Fitting a Minibinder to Dephospho-CoA Kinase

How can one small protein satisfy a surface where greasy side chains sit beside charged ones? Covering hydrocarbon is generally favorable, but a polar group stripped of water needs a new partner. This is the problem posed by a largely helical site on Lactobacillus dephospho-CoA kinase. Every structure and binding effect described here comes from computation rather than measurement.

The target sequence: MTFYLGLTGGIATGKSTASRILKDLGCQVIDSDLIAHQQAKVGQVSWQRILEEFGPDFFNEDKSLNRKKLGQYVFANPKALAKLSEITQGEVLKEVQKQMKDSQASVCVIDVPLLFEAGWQDYFDAVLLIVAPEEVELDRLMKRDSLSQAEAKRRMQAQLPLGEKRLLASYVLENTGTIEELRDKLSNLLKTIA

The starting minibinder, of 81 residues: EEEEIEEIRERFEELRRKFLEALEEDLEEDSPESRDTLLDEFAELIRFVRENEDFIREDVGDDFSLKGIYALYEFYTLDSN

Predicted starting complex, target first:
């Protein structure tokens, strides 16, 4: 019986590193961002539904989405924004659920960067939240993206507050040390689950 | 009350305009700098919506929500590859 573990974390917390470690430890990993990217390509399901819902005026001559034109339209039209959200998030969730059902792994990890923001926490058996102290996240983000402290703080504040995420998560792991320390924490967590 | 609501509306329209400008710039330039500007405007917009949920619900509509904004963010950032 497969255990479904949602994986999320704030910006610059090391969630992608945690995802890779979990894969190395034998988990199947479903990457929701990769699914969304593939579904938006020409002829794919999200592309097709956007064409059906909004019409051809939002597409370039090469058939790719005109993201600028579509973004301007949906941002000016709340009902259109809601429809785009329903199409894109709904199709990603459908494919995620299909891959979950088809999984033969002992633990299947679903990597969702904005898991709580999208309201997906109840689709999994548990949710693992990767955190780091604010000053660690800030330093990592400033170095990674060459941002001022003010810019980095604004990016961190765009997500749901950490306190709210902690209340919703099943497991919380701090990524404040080395990759080896994070791997040990993740390995121990898998022993608890398995 | 009415004066406060107008100030909130003016700030929302400013944020909306700045976001659309940043989105247009990023789609044209597709550079680290244009992406950083877009992410900054997303962050400001998300904070505004979170802090002014009553205004959004009453004056903009239930369909304009944090879930929708996050879906739009994901839609545009994923296509940058």
């Amino acid at each position: 019986m497969t255990f479904y573990l949602g994986l999320t974390g704030g910006i610059a917390t090391g969630k992608s590193t945690a995802s890779r470690i979990l894969k190395d430890l034998g988990c199947q990993v479903i990457d929701s961002d990769l699914i969304a990217h593939q579904q938006a390509k020409v002829g794919q399901v999200s592309w097709q539904r956007i064409l059906e819902e909004f019409g051809p005026d939002f597409f370039n001559e090469d058939k790719s989405l005109n993201r600028k034109k579509l973004g301007q339209y949906v941002f000016a039209n709340p009902k259109a924004l809601a429809k785009l959200s329903e199409i894109t998030q709904g199709e990603v969730l459908k494919e995620v659920q299909k891959q979950m059902k088809d999984s033969q792994a002992s633990v299947c990890v679903i990597d969702v960067p904005l898991l709580f923001e999208a309201g997906w926490q109840d689709y999994f058996d548990a949710v693992l939240l990767i955190v780091a102290p604010e000053e660690v996240e800030l330093d990592r983000l400033m170095k990674r993206d060459s941002l001022s402290q003010a810019e980095a703080k604004r990016r961190m504040q765009a997500q749901l507050p950490l306190g709210e995420k902690r209340l919703l998560a099943s497991y919380v792991l701090e990524n404040t040390g080395t990759i080896e320390e994070l791997r040990d924490k993740l390995s121990n967590l898998l022993k608890t689950i398995a | 009350e009415e004066e406060e609501i107008e100030e909130i509306r003016e700030r929302f329209e400013e944020l909306r305009r700045k976001f659309l400008e940043a989105l247009e710039e990023d789609l044209e330039e597709d550079s680290p700098e244009s992406r950083d500007t877009l992410l900054d405007e997303f962050a400001e917009l998300i904070r505004f919506v979170r802090e002014n949920e009553d205004f959004i619900r009453e004056d903009v509509g239930d369909d304009f929500s944090l879930k929708g904004i996050y879906a739009l963010y994901e839609f545009y950032t994923l296509d940058s590859n």

At the start, the binder's helix 1 lies against target K68 and F75, helix 2 meets target R154, R155 and A158, and helix 4 reaches target R67, L81 and L114. Note that both chains have an F75. Mutations are always in the binder, and each mutant is built from and compared with the incumbent, the best design so far.

Problem: What does L27→F + A71→R do?

Solution: It gives a poorer predicted binder. In helix 1, L27 rests against target R67 and K68, while A71 in helix 4 meets target S85 and Q89. Larger side chains may crowd these spots, but the mutant cannot be placed reliably enough to tell.

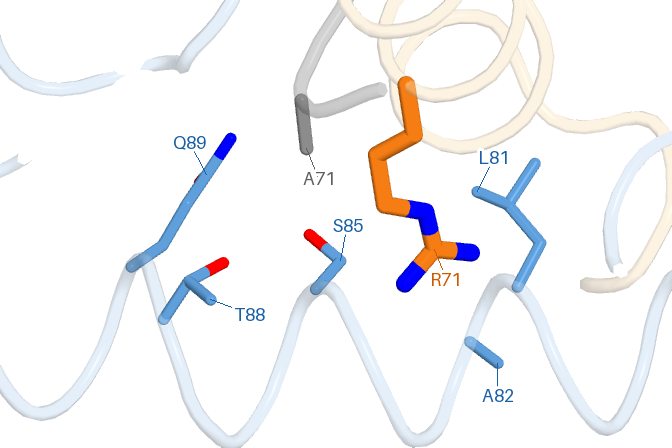
A71→R near target S85 and Q89, with the old side chain gray, the new one orange and target residues blue. The close-ups each come from a single predicted structure, whose polar contacts are dashed; the description keeps to bonds found in a majority of the models.

Problem: How does T37→I + L39→F + I69→M + F75→Y fare?

Solution: The calculation disfavors it. Binder T37, L39 and I69 only graze the target, whereas binder F75 nestles among target I50, L65, R67 and L70. A hydroxyl could be costly in that mostly greasy setting, though the mutant yields no trustworthy structure to confirm it.

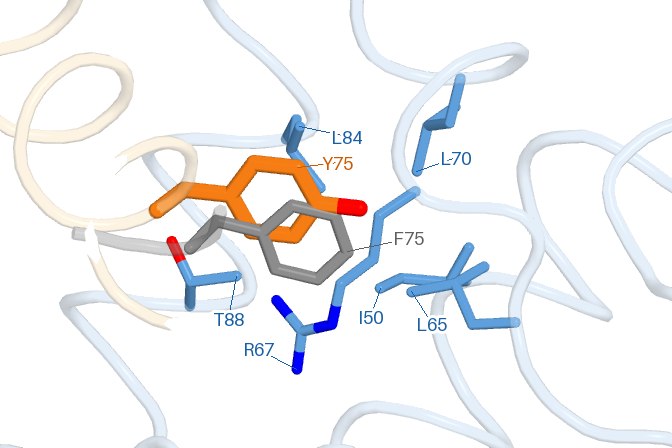
F75→Y with target I50, L65, R67 and L70.

Problem: What follows from D36→N + E51→R + F64→Y + G68→H?

Solution: Predicted affinity is far higher, and this mutant becomes the incumbent. In a binder loop, Y64 keeps the old ring's contacts with target F75, P78 and L81 and adds a hydrogen bond to the backbone of that F75. In helix 4, H68 lies against target L81, A82 and S85, a surface glycine hardly reached. Binder N36 gains a backbone hydrogen bond with target R155, while position 51 has no lasting contact before or after. Fuller packing and new hydrogen bonds plausibly help, but no single mutation can claim the credit.

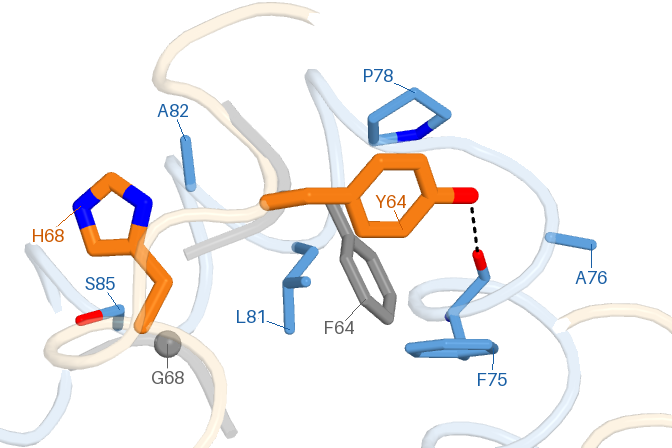
F64→Y + G68→H with target F75, P78, L81 and S85.

Problem: Where does L39→F + L45→Q + R50→H + E74→F leave us?

Solution: Predicted affinity is lower. In helix 2, H50 loses arginine's hydrogen bonds to the backbone of target Q157, A158 and Q159, and F39 lets go of target R155. Binder F74 removes a negative charge near target D33 but also a hydrogen bond to target Q89. The losses may outweigh any relief from repulsion.

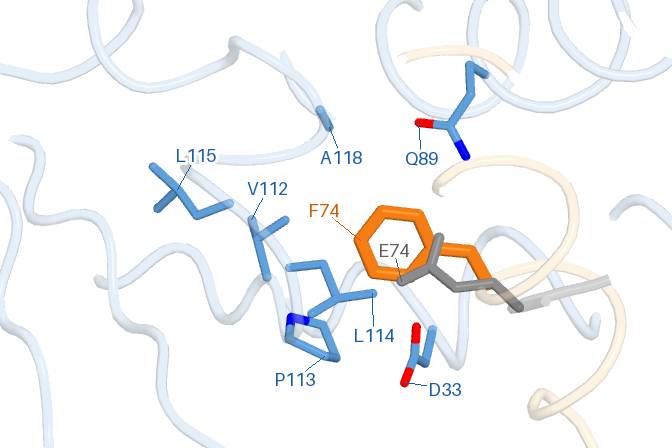
E74→F with target D33, Q89 and L114.

Problem: What about E24→T + A71→Y + E74→V + F75→D?

Solution: This is a far poorer predicted binder, with no dependable bound model. Binder F75 sits among target L65, L70 and L84 in the incumbent, so a short, charged aspartate there is a reasonable suspect, although three other mutations accompany it.

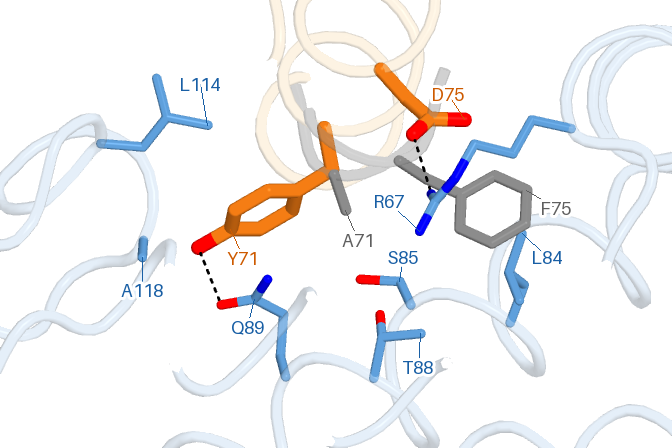
F75→D + A71→Y with target R67, L84, S85 and Q89.

Problem: How does the calculation judge L20→W + A43→D + R50→V + F75→Y?

Solution: It strongly disfavors the mutant and leaves its placement uncertain. Valine cannot reproduce binder R50's side-chain hydrogen bonds, and tryptophan may be too bulky where binder L20 meets target F75 and A76. Tyrosine at binder position 75 again appears in a losing set, again without being isolated.

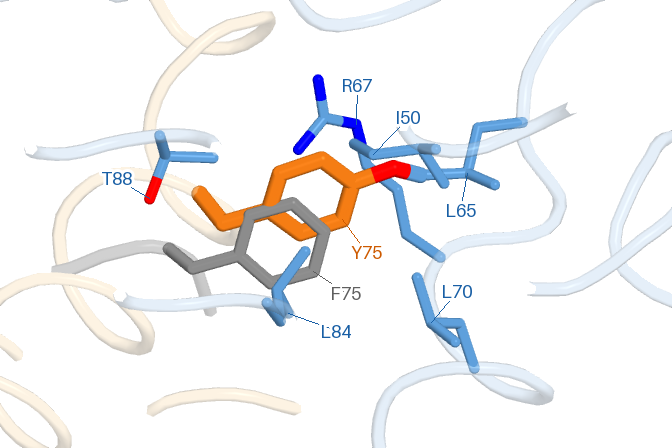
F75→Y with target L65, L70, L84 and T88.

Problem: What happens with D30→G + R47→I + F55→I + H68→D?

Solution: The result is a poorer predicted binder. Glycine removes the salt bridge from binder loop residue D30 to target K68, a possible cause. Binder D68 keeps histidine's neighbors and adds a hydrogen bond to target S85, and I47 touches more of the target, so new contacts alone guarantee nothing. Position 55 stays out of contact.

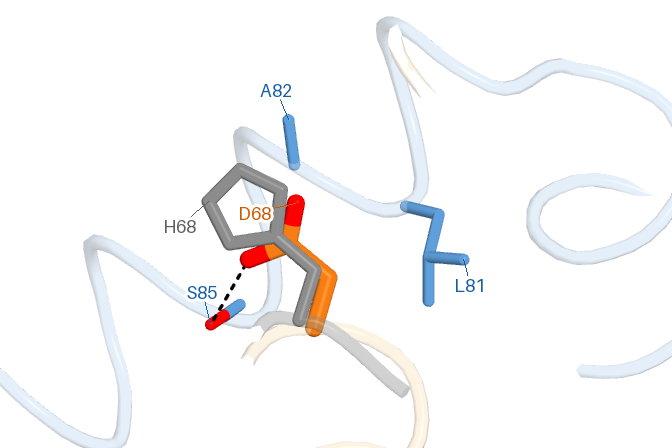
H68→D with target L81, A82 and S85.

Problem: What do you expect of E24→Y + R35→P + D40→S + D63→F?

Solution: Predicted affinity is far lower, and no reliable complex emerges. The mutations remove binder D40, which pairs with target R154, and D63, which lies against target P78, K79 and A82. Replacing R35 eliminates a positive charge near target K68, but proline may disturb helix 2.

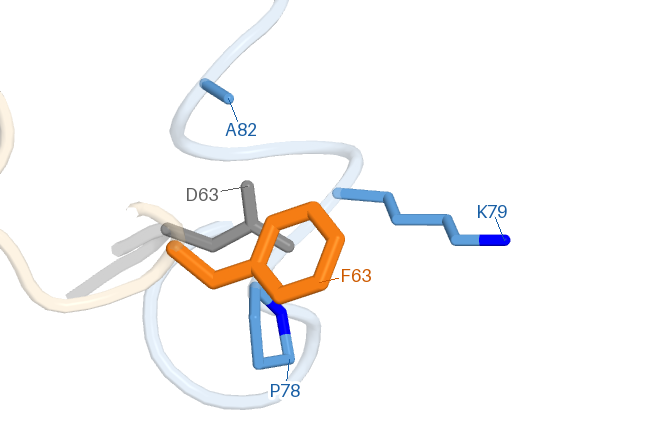
D63→F with target P78, K79 and A82.

Problem: How does the pair L27→P + E74→I compare?

Solution: It is heavily disfavored by the calculation. Binder P27 loses leucine's hold on target K68 and K69, and the neighboring salt bridge from binder D26 to K68 disappears, perhaps because proline distorts helix 1. Binder I74 still touches target L114 but forfeits the hydrogen bond to Q89.

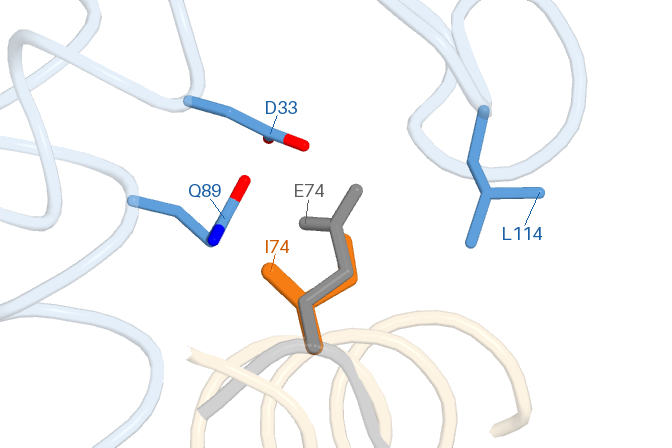
E74→I with target D33, Q89 and L114.

Problem: What comes of E24→T + L27→Y + I46→F + L72→I?

Solution: Predicted affinity drops. Binder I72 adds contacts with target L84 and S85, and F46 reaches target Q159. However, Y27 gives up target K68 and K69, and binder R16 and L20 lose their links to target A76. A less well seated helix 1 may outweigh the gains.

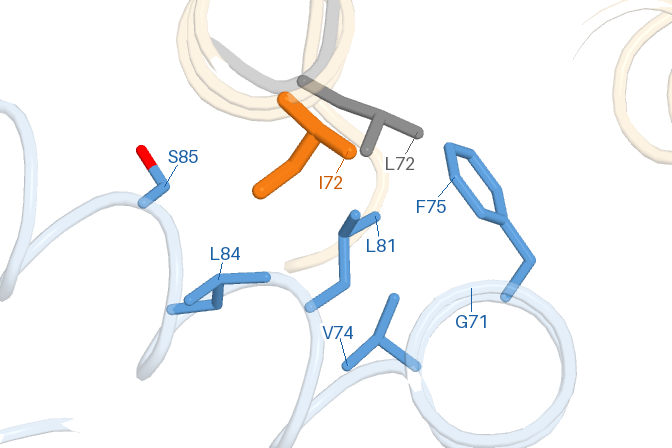
L72→I with target F75, L81, L84 and S85.

Problem: And L20→Y + Y64→K + E74→F + Y76→I?

Solution: These make a much poorer predicted binder, whose position on the target is unresolved. Lysine removes the binder's Y64 ring from target F75, P78 and L81, which may matter, but binder L20, E74 and Y76 all touch the target too.

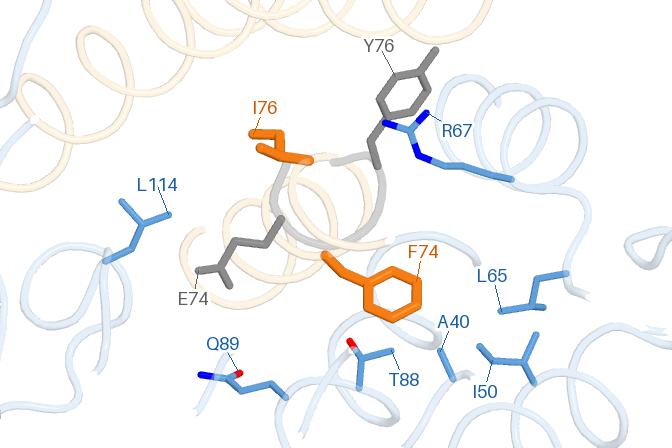
E74→F + Y76→I with target R67, T88, Q89 and L114.

Problem: What is the effect of L27→R + L39→R + R50→M + L66→I?

Solution: The calculation strongly disfavors it. Without a credible model of the mutant, we reason from the incumbent, where L27 touches target K68 and K69 and L39 touches target R155. Arginines there would probably face repulsion, and methionine lacks the hydrogen-bond donors of binder R50.

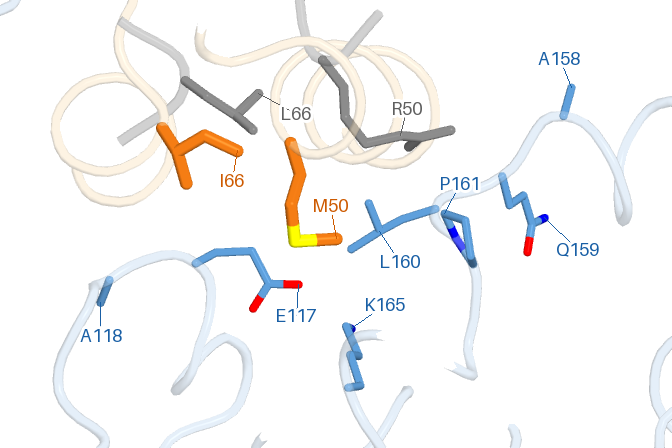
R50→M + L66→I with target A158, Q159 and P161.

Problem: How does F19→G + I46→M + D63→S + A71→H turn out?

Solution: Its predicted affinity is much lower. Binder S63 gains a hydrogen bond to the backbone of target P78, H71 gains one to target T88, and M46 stays against target A158. Yet G19 all but loses target F75. Removing a ring there while putting flexible glycine into helix 1 may be the greater cost.

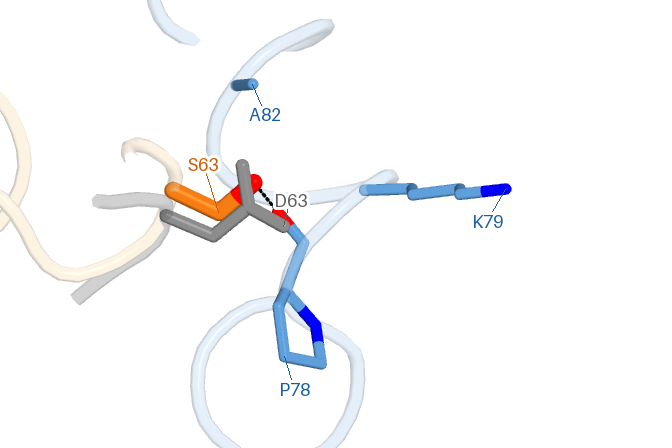
D63→S with target P78, K79 and A82.

Problem: What should we make of L20→M + I46→M + R50→S + Y64→M?

Solution: It is a far poorer predicted binder and cannot be positioned with confidence. Binder R50 and Y64 both hydrogen-bond to the target backbone in the incumbent. Serine is probably too short to stand in for the first, and methionine has neither the ring nor the hydroxyl of the second.

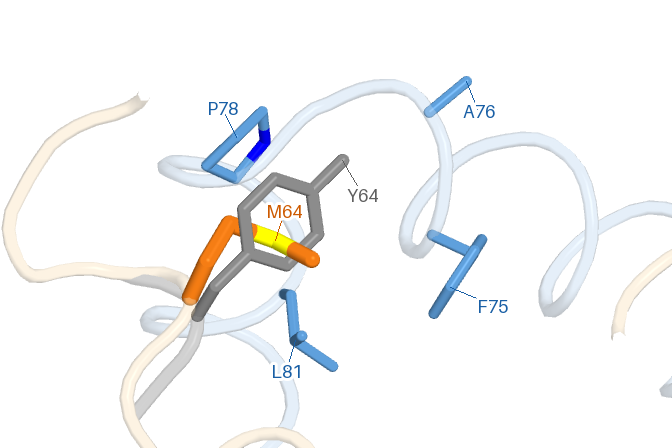
Y64→M with target F75, A76, P78 and L81.

Problem: Where does R47→L + L72→Y stand?

Solution: The calculation disfavors this pair. Binder L47 keeps its contact with target Q157, and Y72 adds a hydrogen bond to the backbone of target G71. Meanwhile binder L23, D26 and L27 lose contacts with target F75, K68 and K69, respectively, suggesting that the larger ring nudges helix 1 aside.

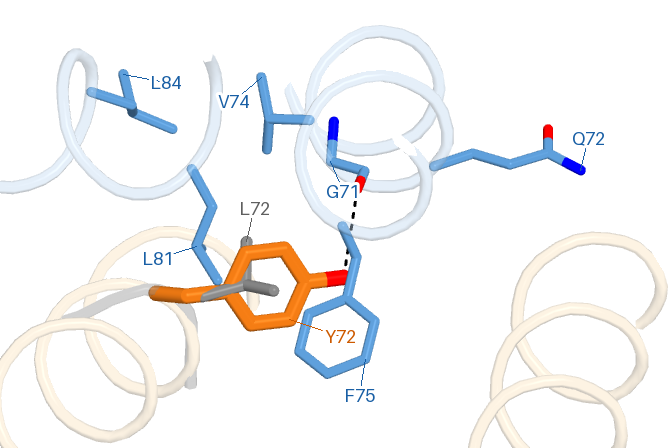
L72→Y with target G71, V74, F75 and L81.

Problem: What does Y70→W + L78→D bring?

Solution: It is a better predicted binder and becomes the incumbent. In helix 4, W70 gives up tyrosine's hydrogen bond to the backbone of target A158 but spreads across target L114, E117, A158 and Q159. In the binder's terminal loop, D78 turns leucine's simple contact with target R67 into a salt bridge and hydrogen-bonds to target H37. The broader ring, the matched charge or both could be responsible.

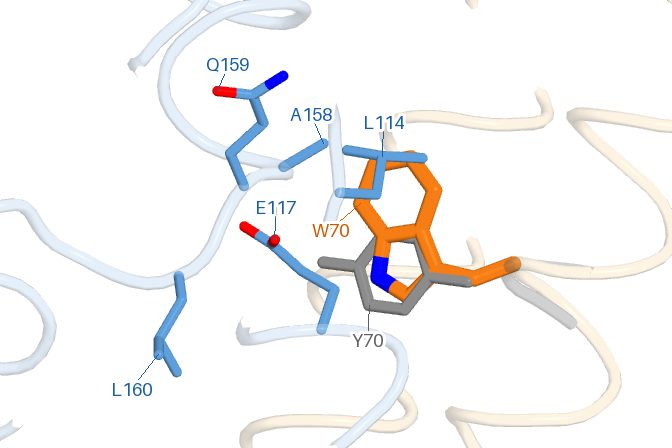
Y70→W with target L114, E117, A158 and Q159.

Problem: What results from R47→I + D59→N?

Solution: Predicted affinity is about the same, so the incumbent stays. Binder I47 touches target Q157 and A158 as arginine does, and position 59 in helix 3 has no persistent contact either way. This hints that R47's charge is dispensable, and that the earlier mutant containing R47→I suffers from its other mutations.

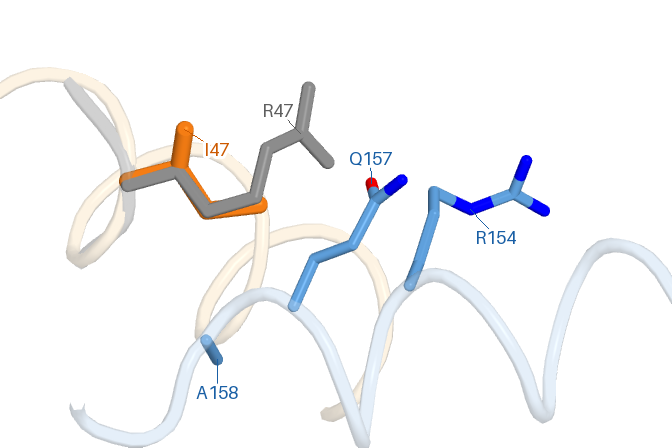
R47→I with target R154, Q157 and A158.

The best design overall carries D36→N + E51→R + F64→Y + G68→H + Y70→W + L78→D. It is a far better predicted binder than the start, and its interface is modelled with confidence.

Its sequence: EEEEIEEIRERFEELRRKFLEALEEDLEEDSPESRNTLLDEFAELIRFVRRNEDFIREDVGDDYSLKHIWALYEFYTDDSN

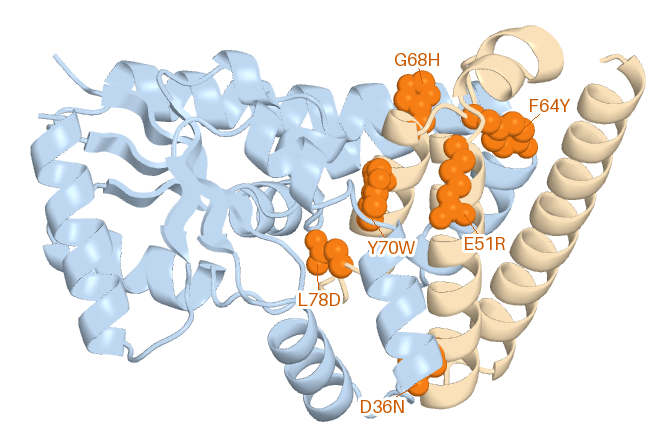
The whole final complex, with the target pale blue, the binder pale orange and side chains that differ from the start as orange spheres.

So what does this target want? Since mutations always come in groups, preferences at single positions are inferences. The predictions favor hydrophobic cover for target F75, supplied by binder F19, L20, L23, L45, Y64 and L72, and a phenylalanine at binder position 75 among target L65, L70 and L84. They also favor the combinations that bring a hydrogen-bonding tyrosine to binder position 64, histidine to 68 and a broad aromatic ring to 70.

Around these, the favored design answers positive charge with acids: binder D26 and D30 pair with target K68, D40 with target R154, and D78 with target R67. It keeps a long hydrogen-bond donor, binder R50, reaching the backbone of target Q157 and A158.

The predictions disfavor mutants that replace binder R50, make E74 hydrophobic, enlarge A71, exchange L27, strip the ring from position 19, 64 or 75, or put proline into a contacting helix. Above all, they favor adding contacts while preserving those already made, especially along helix 1.